# Side-chain changes in a minibinder designed against a bacterial PIN domain protein

The target was a bacterial PIN domain-containing protein. Its binding site centred on a helix bearing both hydrophobic and acidic side chains, flanked by loops. All structures and binding outcomes described here were predicted by computation, and none was measured in an assay.

Target sequence: MTFSSCLTNQNNVIVLDASVIINLLATANASAILQALKSDLVVTGNVVREIDQGLANGRPESKHLAELIDARVLRMEELAGPSLEHFFDMVSGHTSDSLGDGEAATLAFAYSNGFCAAIDEKKATRIAGERFEAMKLVTTIDILAYKPVQALLGHEVLGNATLQALQVARMQVRPHQFDWVAQLIGADNLAECASLKKLARRRIESLGTTIPTSSVDTRRLPS

Starting binder sequence: MSDERLDKFYEKVVRYLEKKFKKLIKKGDESVEEVIEKIFADFARIFFQAFGLDPSDGLTPEQLEKYLYYKNKFEKFIEELLELMREVNN

Predicted complex (target, then binder):
């Protein structure tokens, strides 16, 4: 399941936000997943610097990101010209309308060049839709659900990879992505993902109003 | 880039770096001196980006004069900001 054409076009360039990189690294399969996209992949200098700030806390993401760049799985680009102006416009808004550095840089670079952006945060997706017509956006879950990635990893490895991103990186899941994630990781693992508790509750409430008592619900949460 | 555009650009940069400075100071993971070093490194990088330059390319004499003018303004801004923060905390 995907809701963007970014992944179906072979000439796409995709600009990755920090959360997407962190989620993919948490899968322990980042290089293989990224290479399966068959797209040019960009990370802004702002995102690299943001992830580098985590190194002071002993976080390994900075080293792994550097390895991906050295291996040319990703390329780093700096903001310039129109993208720099868009960046400052996005970071200077009111609190409810302002973005973090990495998100603003990712959107600014993608928009200025007509590229796709990979963003997990709902606020950033909303602001992108308000500011930029026809910008193509994807999430980490869209990348994981992309058919070549599924074929590469297989169900068991993809399920473990997705679970690691949920548990280690606290990967966000949109309401329309919940069923795919739940089926992939299974009910027992679903209950251990704190970030999914609200979505799971809403799903159970929805089923409670529509499912006859004679139906067996195989999607029950583990106890 | 025209002087009017550079003045407006500088104002945006100052607002952004002031916000970042205050956030890093509040977080408390680094000394004031370490935060200042980061903020001035950011200032230099952003101005080179505005000129369309890699840091290794060197500035024309005109670009260098403009850069140093705004860097000096920013140094004074940071000094005033630090003084204000001491007064509030004392």
């Amino acid at each position: 399941m995907t809701f963007s054409s970014c992944l179906t076009n072979q000439n796409n360039v995709i600009v990755l936000d920090a959360s997407v990189i962190i989620n993919l690294l948490a899968t322990a399969n980042a290089s293989a997943i990224l290479q399966a996209l068959k797209s040019d992949l960009v990370v802004t200098g702002n995102v690299v610097r943001e992830i580098d700030q985590g190194l002071a806390n002993g976080r390994p993401e900075s080293k792994h990101l550097a390895e991906l760049i050295d291996a040319r799985v990703l390329r780093m680009e700096e903001l310039a010209g129109p993208s720099l102006e868009h960046f400052f416009d996005m970071v200077s808004g009111h609190t409810s309308d302002s973005l973090g550095d990495g998100e603003a840089a990712t959107l600014a670079f993608a928009y200025s060049n007509g590229f796709c952006a990979a963003i997990d945060e709902k606020k950033a997706t909303r602001i992108a839709g308000e500011r930029f017509e026809a910008m193509k956006l994807v999430t980490t879950i869209d990348i994981l659900a992309y058919k070549p990635v599924q074929a590469l990893l297989g169900h068991e490895v993809l399920g473990n990879a997705t679970l690691q991103a949920l548990q280690v990186a606290r990967m966000q899941v949109r309401p329309h992505q919940f069923d795919w994630v739940a089926q992939l990781i299974g009910a027992d693992n679903l209950a251990e993902c704190a970030s999914l508790k609200k979505l799971a509750r809403r799903r159970i409430e929805s089923l409670g109003t529509t499912i006859p008592t004679s139906s067996v619900d195989t999607r029950r949460l583990p106890s | 880039m025209s002087d009017e555009r550079l003045d407006k650009f500088y104002e945006k940069v100052v607002r952004y770096l002031e916000k970042k400075f205050k956030k890093l100071i509040k977080k408390g993971d680094e000394s004031v001196e370490e935060v200042i070093e980061k903020i001035f490194a950011d200032f230099a990088r952003i101005f080179f980006q505005a000129f369309g330059l890699d840091p290794s390319d060197g500035l024309t004499p005109e670009q260098l004069e403009k850069y140093l003018y705004y860097k000096n303004k920013f140094e004074k801004f940071i000094e005033e900001l630090l003084e204000l923060m001491r007064e509030v905390n004392n």

The 90-residue binder approached the site with its first two helices. From helix 1, F9, K12, V13 and Y16 lay around target F88, while helix 2 contributed R45, I46 and Q49. Each mutant was built on and compared with the parent, meaning the best design up to that point. Changes always refer to binder residues.

## 1. K12N

In helix 1, K12 rested against target F88 and formed a salt bridge with target D89. Predicted binding after K12N was on par with that of the parent, which was retained.

The asparagine hydrogen-bonded to D89 and touched target S92, and binder Q49 gained a hydrogen bond to the backbone of target L79. These contacts may have offset the lost salt bridge and F88 packing.

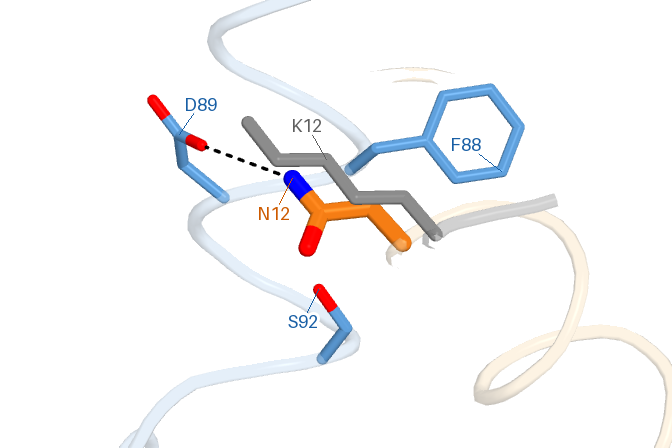
K12N near target F88, D89 and S92, with the old side chain in gray, the new one in orange and target residues in blue. Each close-up shows one of several predicted models, with close polar atoms joined by dashes; the discussion ignores those that don't recur across predictions.

## 2. R45W

R45, in helix 2, lay against target R49 despite their shared positive charge. With R45W applied, binding was predicted to fall sharply, and the change was dropped.

The tryptophan found no lasting contact, and binder Q49 lost its hydrogen bond to target E78. Arginines can stack against each other, so the pairing may have been more useful than the charges suggested.

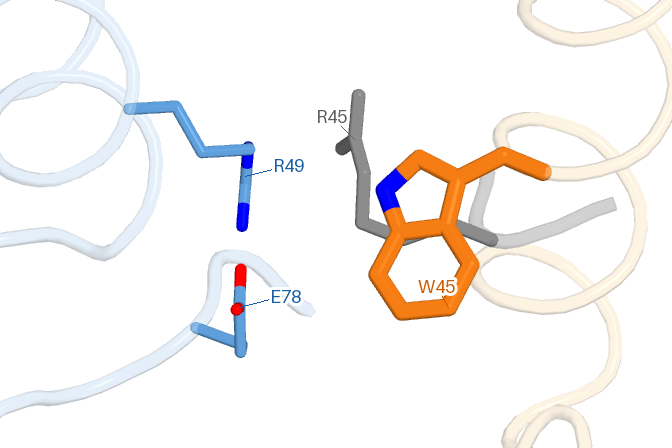
R45W with target R49 and E78.

## 3. F9Y/Q49V/A50Y

F9, in helix 1, packed against target L84 and F88. In helix 2, Q49 hydrogen-bonded to target E78 and leaned on L84, which A50 only grazed. The triple mutant was expected to bind less avidly than the parent and was set aside.

The binder shifted on the target. Y9 touched only L84, V49 met target A80 and L84 without the hydrogen bond, and Y50 found no steady partner. Binder I46 also left F88. New salt bridges, from binder K12 to target E85 and binder R45 to target E78, apparently did not compensate, although no single change could be blamed.

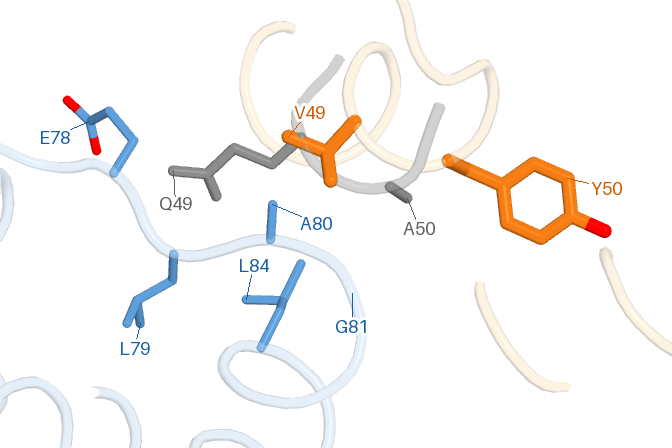
Q49V and A50Y with target E78, L79, A80, G81 and L84.

## 4. K12I/Y16L/K20E

All three positions lay in helix 1. Y16 packed against target F87, F88, V91 and D101 and hydrogen-bonded to D101. K12 contacted target F88 and D89, and K20 just reached D101. The predicted grip of this mutant loosened greatly, so the parent stood.

No reliable binding arrangement emerged. Leucine lacks the ring and hydroxyl of tyrosine, isoleucine cannot pair with D89, and glutamate would bring negative charge near D101. Any of these could have contributed.

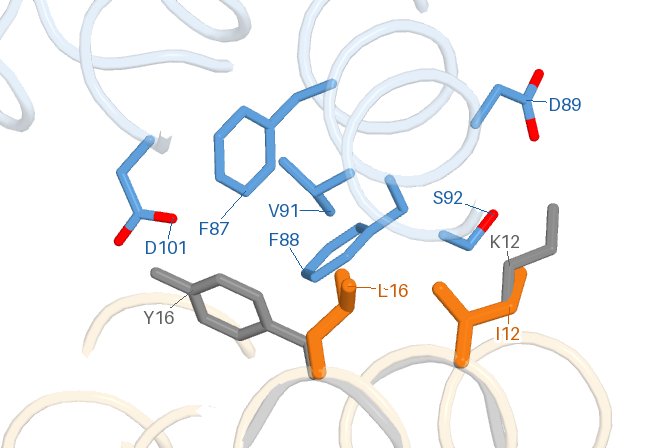
Y16L and K12I, laid onto the parent's pose, with target F87, F88, D89, V91, S92 and D101.

## 5. K19R/K20Q/R45I

In helix 1, K19 brushed target V91 and S98, and K20 brushed target D101. R45 lay against target R49. Modelled binding after these changes was worse than that of the parent, and they were not kept.

R19 hydrogen-bonded to the backbone of target V91 and G93, while Q20 remained marginal. Binder M1 and K12 gained contacts with target E85 and S92, respectively. I45, like the earlier tryptophan, made no stable contact, which made the loss of R45 a plausible but unproven cause.

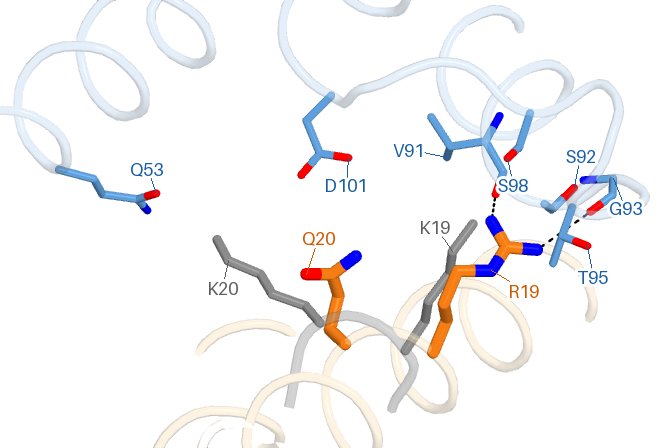
K19R and K20Q with target residues including V91, G93, S98 and D101.

## 6. Q49R

Binder Q49 hydrogen-bonded to target E78 and packed against target L84. When Q49R was applied alone, computed binding dropped steeply, and the parent was retained.

The arginine lay against target E78 and A80 but formed no salt bridge, and both the hydrogen bond and the L84 contact disappeared. Glutamine's shorter reach probably suited this spot better, since an opposite charge helps most when the geometry lets it pair.

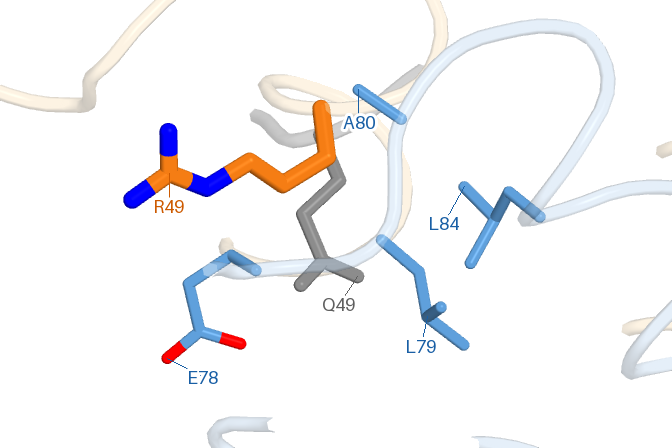
Q49R with target E78, L79, A80 and L84.

## 7. F9Y

F9 sat against target L84 and F88. The binder carrying only F9Y was predicted to bind less avidly than the parent and was discarded.

The tyrosine kept both partners. Binder K12 even gained a salt bridge to target E85, and binder Q49 a hydrogen bond to the backbone of target L79, so the contacts did not explain the decline. One possibility was the cost of placing a hydroxyl in hydrophobic surroundings.

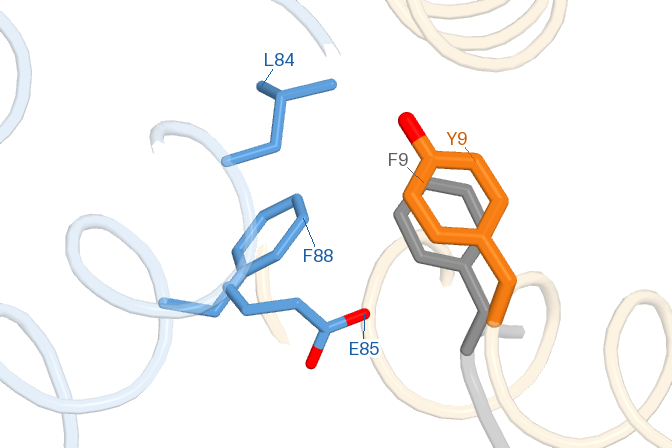
F9Y with target L84, E85 and F88.

## 8. D7E/L17Y/Q49R

D7 and L17, in helix 1, had no regular contact with the target, whereas Q49 engaged target E78 and L84. The modelled grip of this mutant neither tightened nor loosened, and the parent remained in place.

E7 and Y17 made no steady contact either. The new arginine again lay against target E78 and A80, but its backbone now hydrogen-bonded to that of target G81. Binder F9 picked up target E85 and binder K12 picked up target S92, while binder R45 lost its packing on target R49. A subtly different fit may have absorbed the cost of Q49R, though the role of each companion change was unresolved.

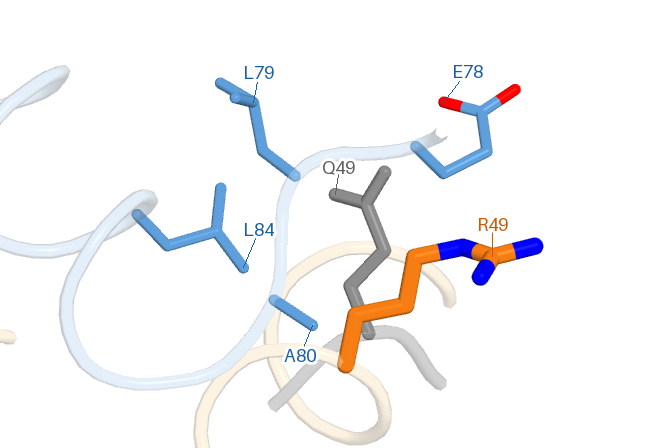
Q49R in the triple mutant, with target E78, L79, A80 and L84.

## 9. Q49M

Q49 offered an amide to target E78 while touching target L84. Predicted binding after Q49M was worse than that of the parent, and the change was not adopted.

Methionine packed against both residues but could not reproduce the hydrogen bond. Because the two side chains are similar in size, this suggested that the polar tip of glutamine mattered.

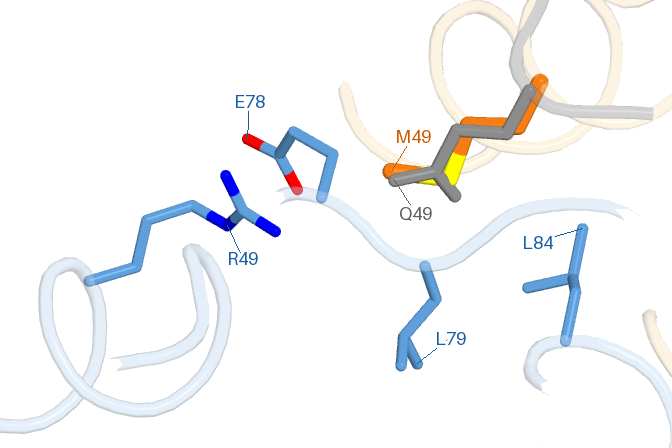
Q49M with target R49, E78, L79 and L84.

## 10. N72E/F77Y/V88E

These binder positions belonged to helix 3, and none made sustained contact with the target. With all three changes applied, computed binding stayed flat, and the parent was kept.

The replacements did not engage the target either, consistent with helix 3 lying outside the interface.

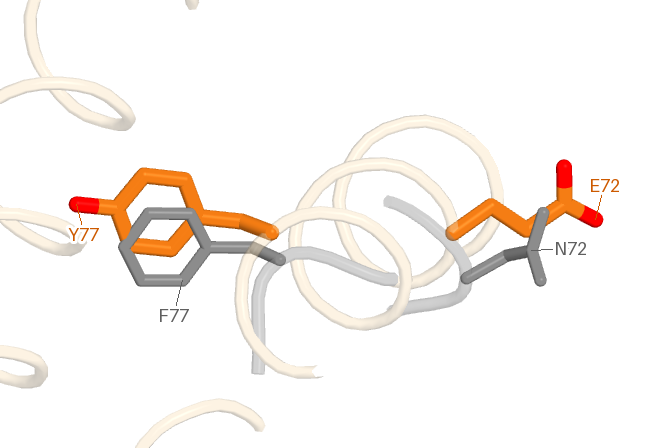
N72E and F77Y, with no target residue near enough to be drawn.

## 11. A50F

A50, in helix 2, made only glancing contact with target L84. The A50F mutant was expected to bind about as avidly as the parent and did not replace it.

Despite its size, the phenylalanine also only skimmed L84. The extra hydrophobic bulk seemed to find nothing to fill.

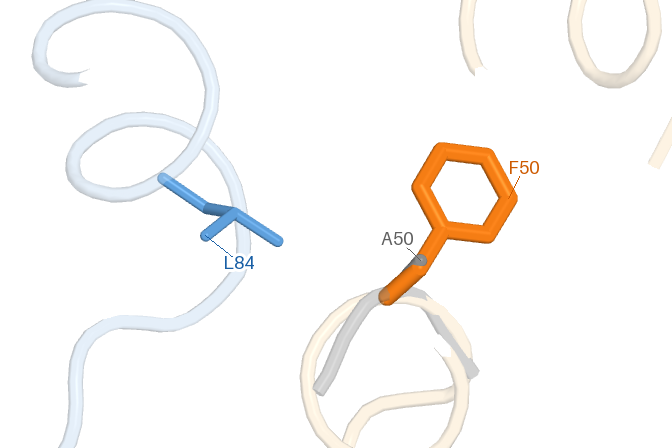
A50F with target L84.

## 12. K19R/K27A/F48Y

K19 lightly touched target V91 and S98, while K27 in helix 1 and F48 in helix 2 had no steady target partners. The predicted grip of this mutant tightened, and it became the new parent with all three changes.

R19 hydrogen-bonded to the backbone of target V91 and G93, whereas A27 and Y48 still made no lasting contact. Arginine's several hydrogen-bond donors suit exposed backbone carbonyls, making K19R the likeliest contributor, although it was never tested alone. The same bonds had appeared in mutant 5, where the accompanying changes may have masked a benefit.

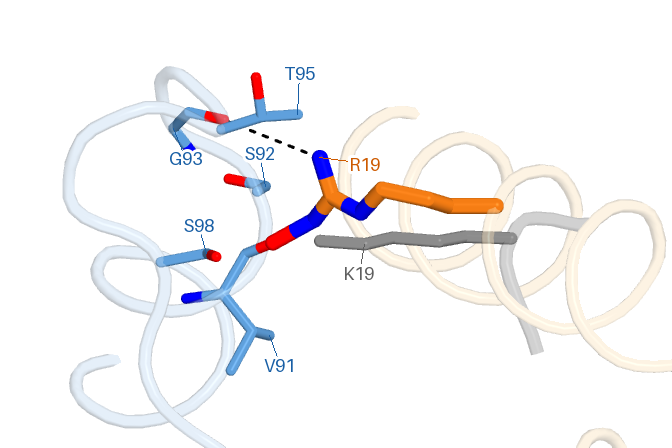
K19R with target V91, S92, G93, T95 and S98.

## 13. R15I

In helix 1 of the new parent, R15 hydrogen-bonded to the backbone of target S92. Modelled binding after R15I was better than that of the parent, and the change was carried forward.

The isoleucine packed against S92 instead. A compact hydrophobic contact may have been worth more than an exposed hydrogen bond from a flexible side chain competing with water.

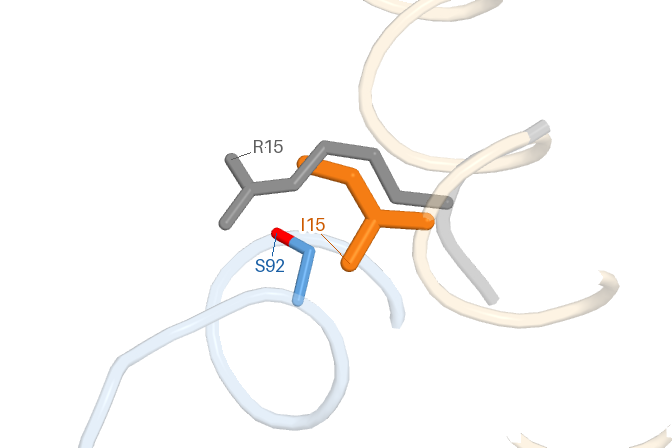
R15I with target S92.

## 14. K12N/V13A/Q49R

In this parent, K12 touched target F88, D89 and S92, with a salt bridge to D89, and its neighbour V13 packed against F88. Q49 hydrogen-bonded to target E78 and the L79 backbone and touched target L84. With these changes applied, binding was predicted to fall a long way, so none was kept.

The binder adopted a different pose. N12 now lay against L84 and F88, and A13 scarcely reached F88. The arginine at binder position 49 moved to target V91 and hydrogen-bonded to the backbone of target L99. Weakening contacts on both helices at once probably undermined the original arrangement.

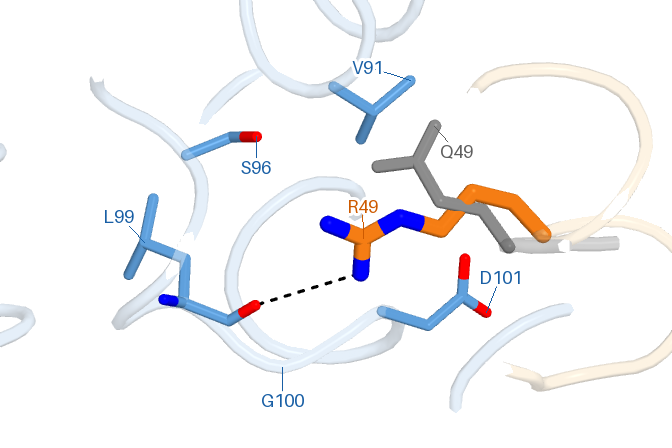
Q49R, with the parent laid onto the mutant's pose, beside target V91, S96, L99, G100 and D101.

## 15. F9L/Q49R/E75S

F9 spanned target L84 and F88, and Q49 engaged target E78, L79 and L84. E75, in helix 3, had no steady target contact. This mutant was expected to bind less avidly than the parent and was set aside.

L9 kept only F88. The new arginine preserved the bond to the L79 backbone but lay against E78 without hydrogen-bonding to it, and S75 stayed out of contact. Neither position 9 nor position 49 now covered L84, which may have contributed to the loss.

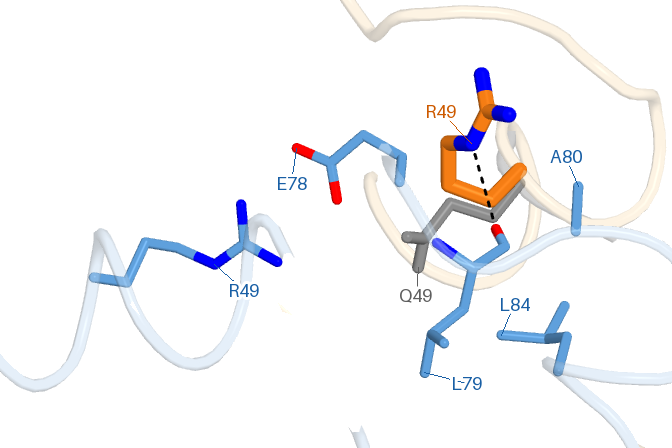
Binder Q49R with target R49, E78, L79, A80 and L84.

## 16. V13A

V13, in helix 1, packed against target F88. The computed grip of the V13A mutant loosened markedly, and the parent was retained.

Alanine still touched F88, and the only contact lost was between binder K12 and target S92, which seemed too little to explain so large an effect. Removing two methyl groups probably left the packing around F88 less snug.

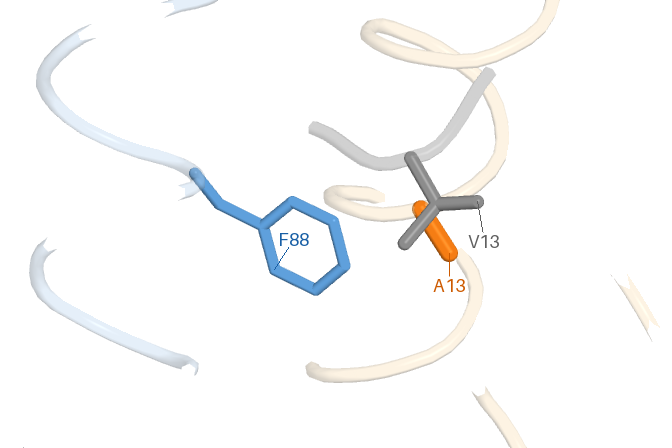
V13A with target F88.

## The best design

Mutant 13 was the best overall, carrying R15I/K19R/K27A/F48Y relative to the start. It was predicted to bind far better than the starting design, with a confidently modelled interface.

Final binder sequence: MSDERLDKFYEKVVIYLERKFKKLIKAGDESVEEVIEKIFADFARIFYQAFGLDPSDGLTPEQLEKYLYYKNKFEKFIEELLELMREVNN

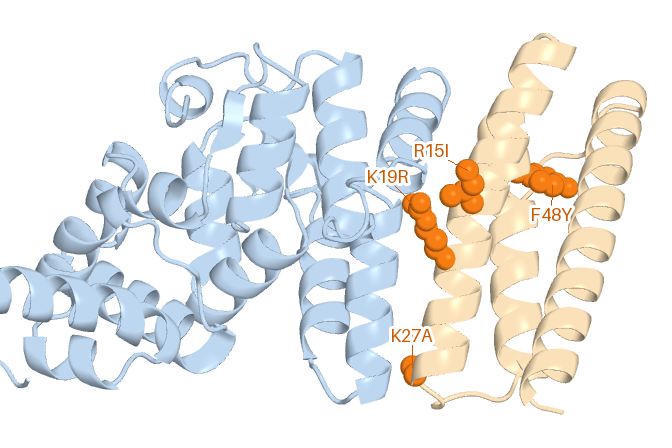
The final complex, with the target in pale blue, the binder in pale orange and side chains that differ from the start as orange spheres.

## What the predictions favored

The predictions favored close hydrophobic packing around target F88 and L84. Phenylalanine at binder position 9 and valine at 13 suited this patch, supported by I46 and by Y16, which also hydrogen-bonded to target D101. Y16 was replaced only in combination, so its importance was inferred largely from its contacts.

Around this core, the models favored isoleucine at binder position 15 against target S92 and, less certainly, arginine at 19, which in the final design hydrogen-bonded to target S96 and the V91 and G93 backbone. Position 12 accepted lysine or asparagine as a partner for target D89, and binder R5 paired with target E85. On helix 2, glutamine at 49 was preferred for bonding to target E78 while touching L84, and arginine at 45 was best left in place despite the neighbouring like charge.

The predictions argued against shrinking V13, adding a hydroxyl to F9, putting hydrophobic residues at 45 or 49, or introducing arginine at 49 simply to match the charge of target E78. Extra bulk at position 50 and the changes tried in helix 3 brought no predicted gain.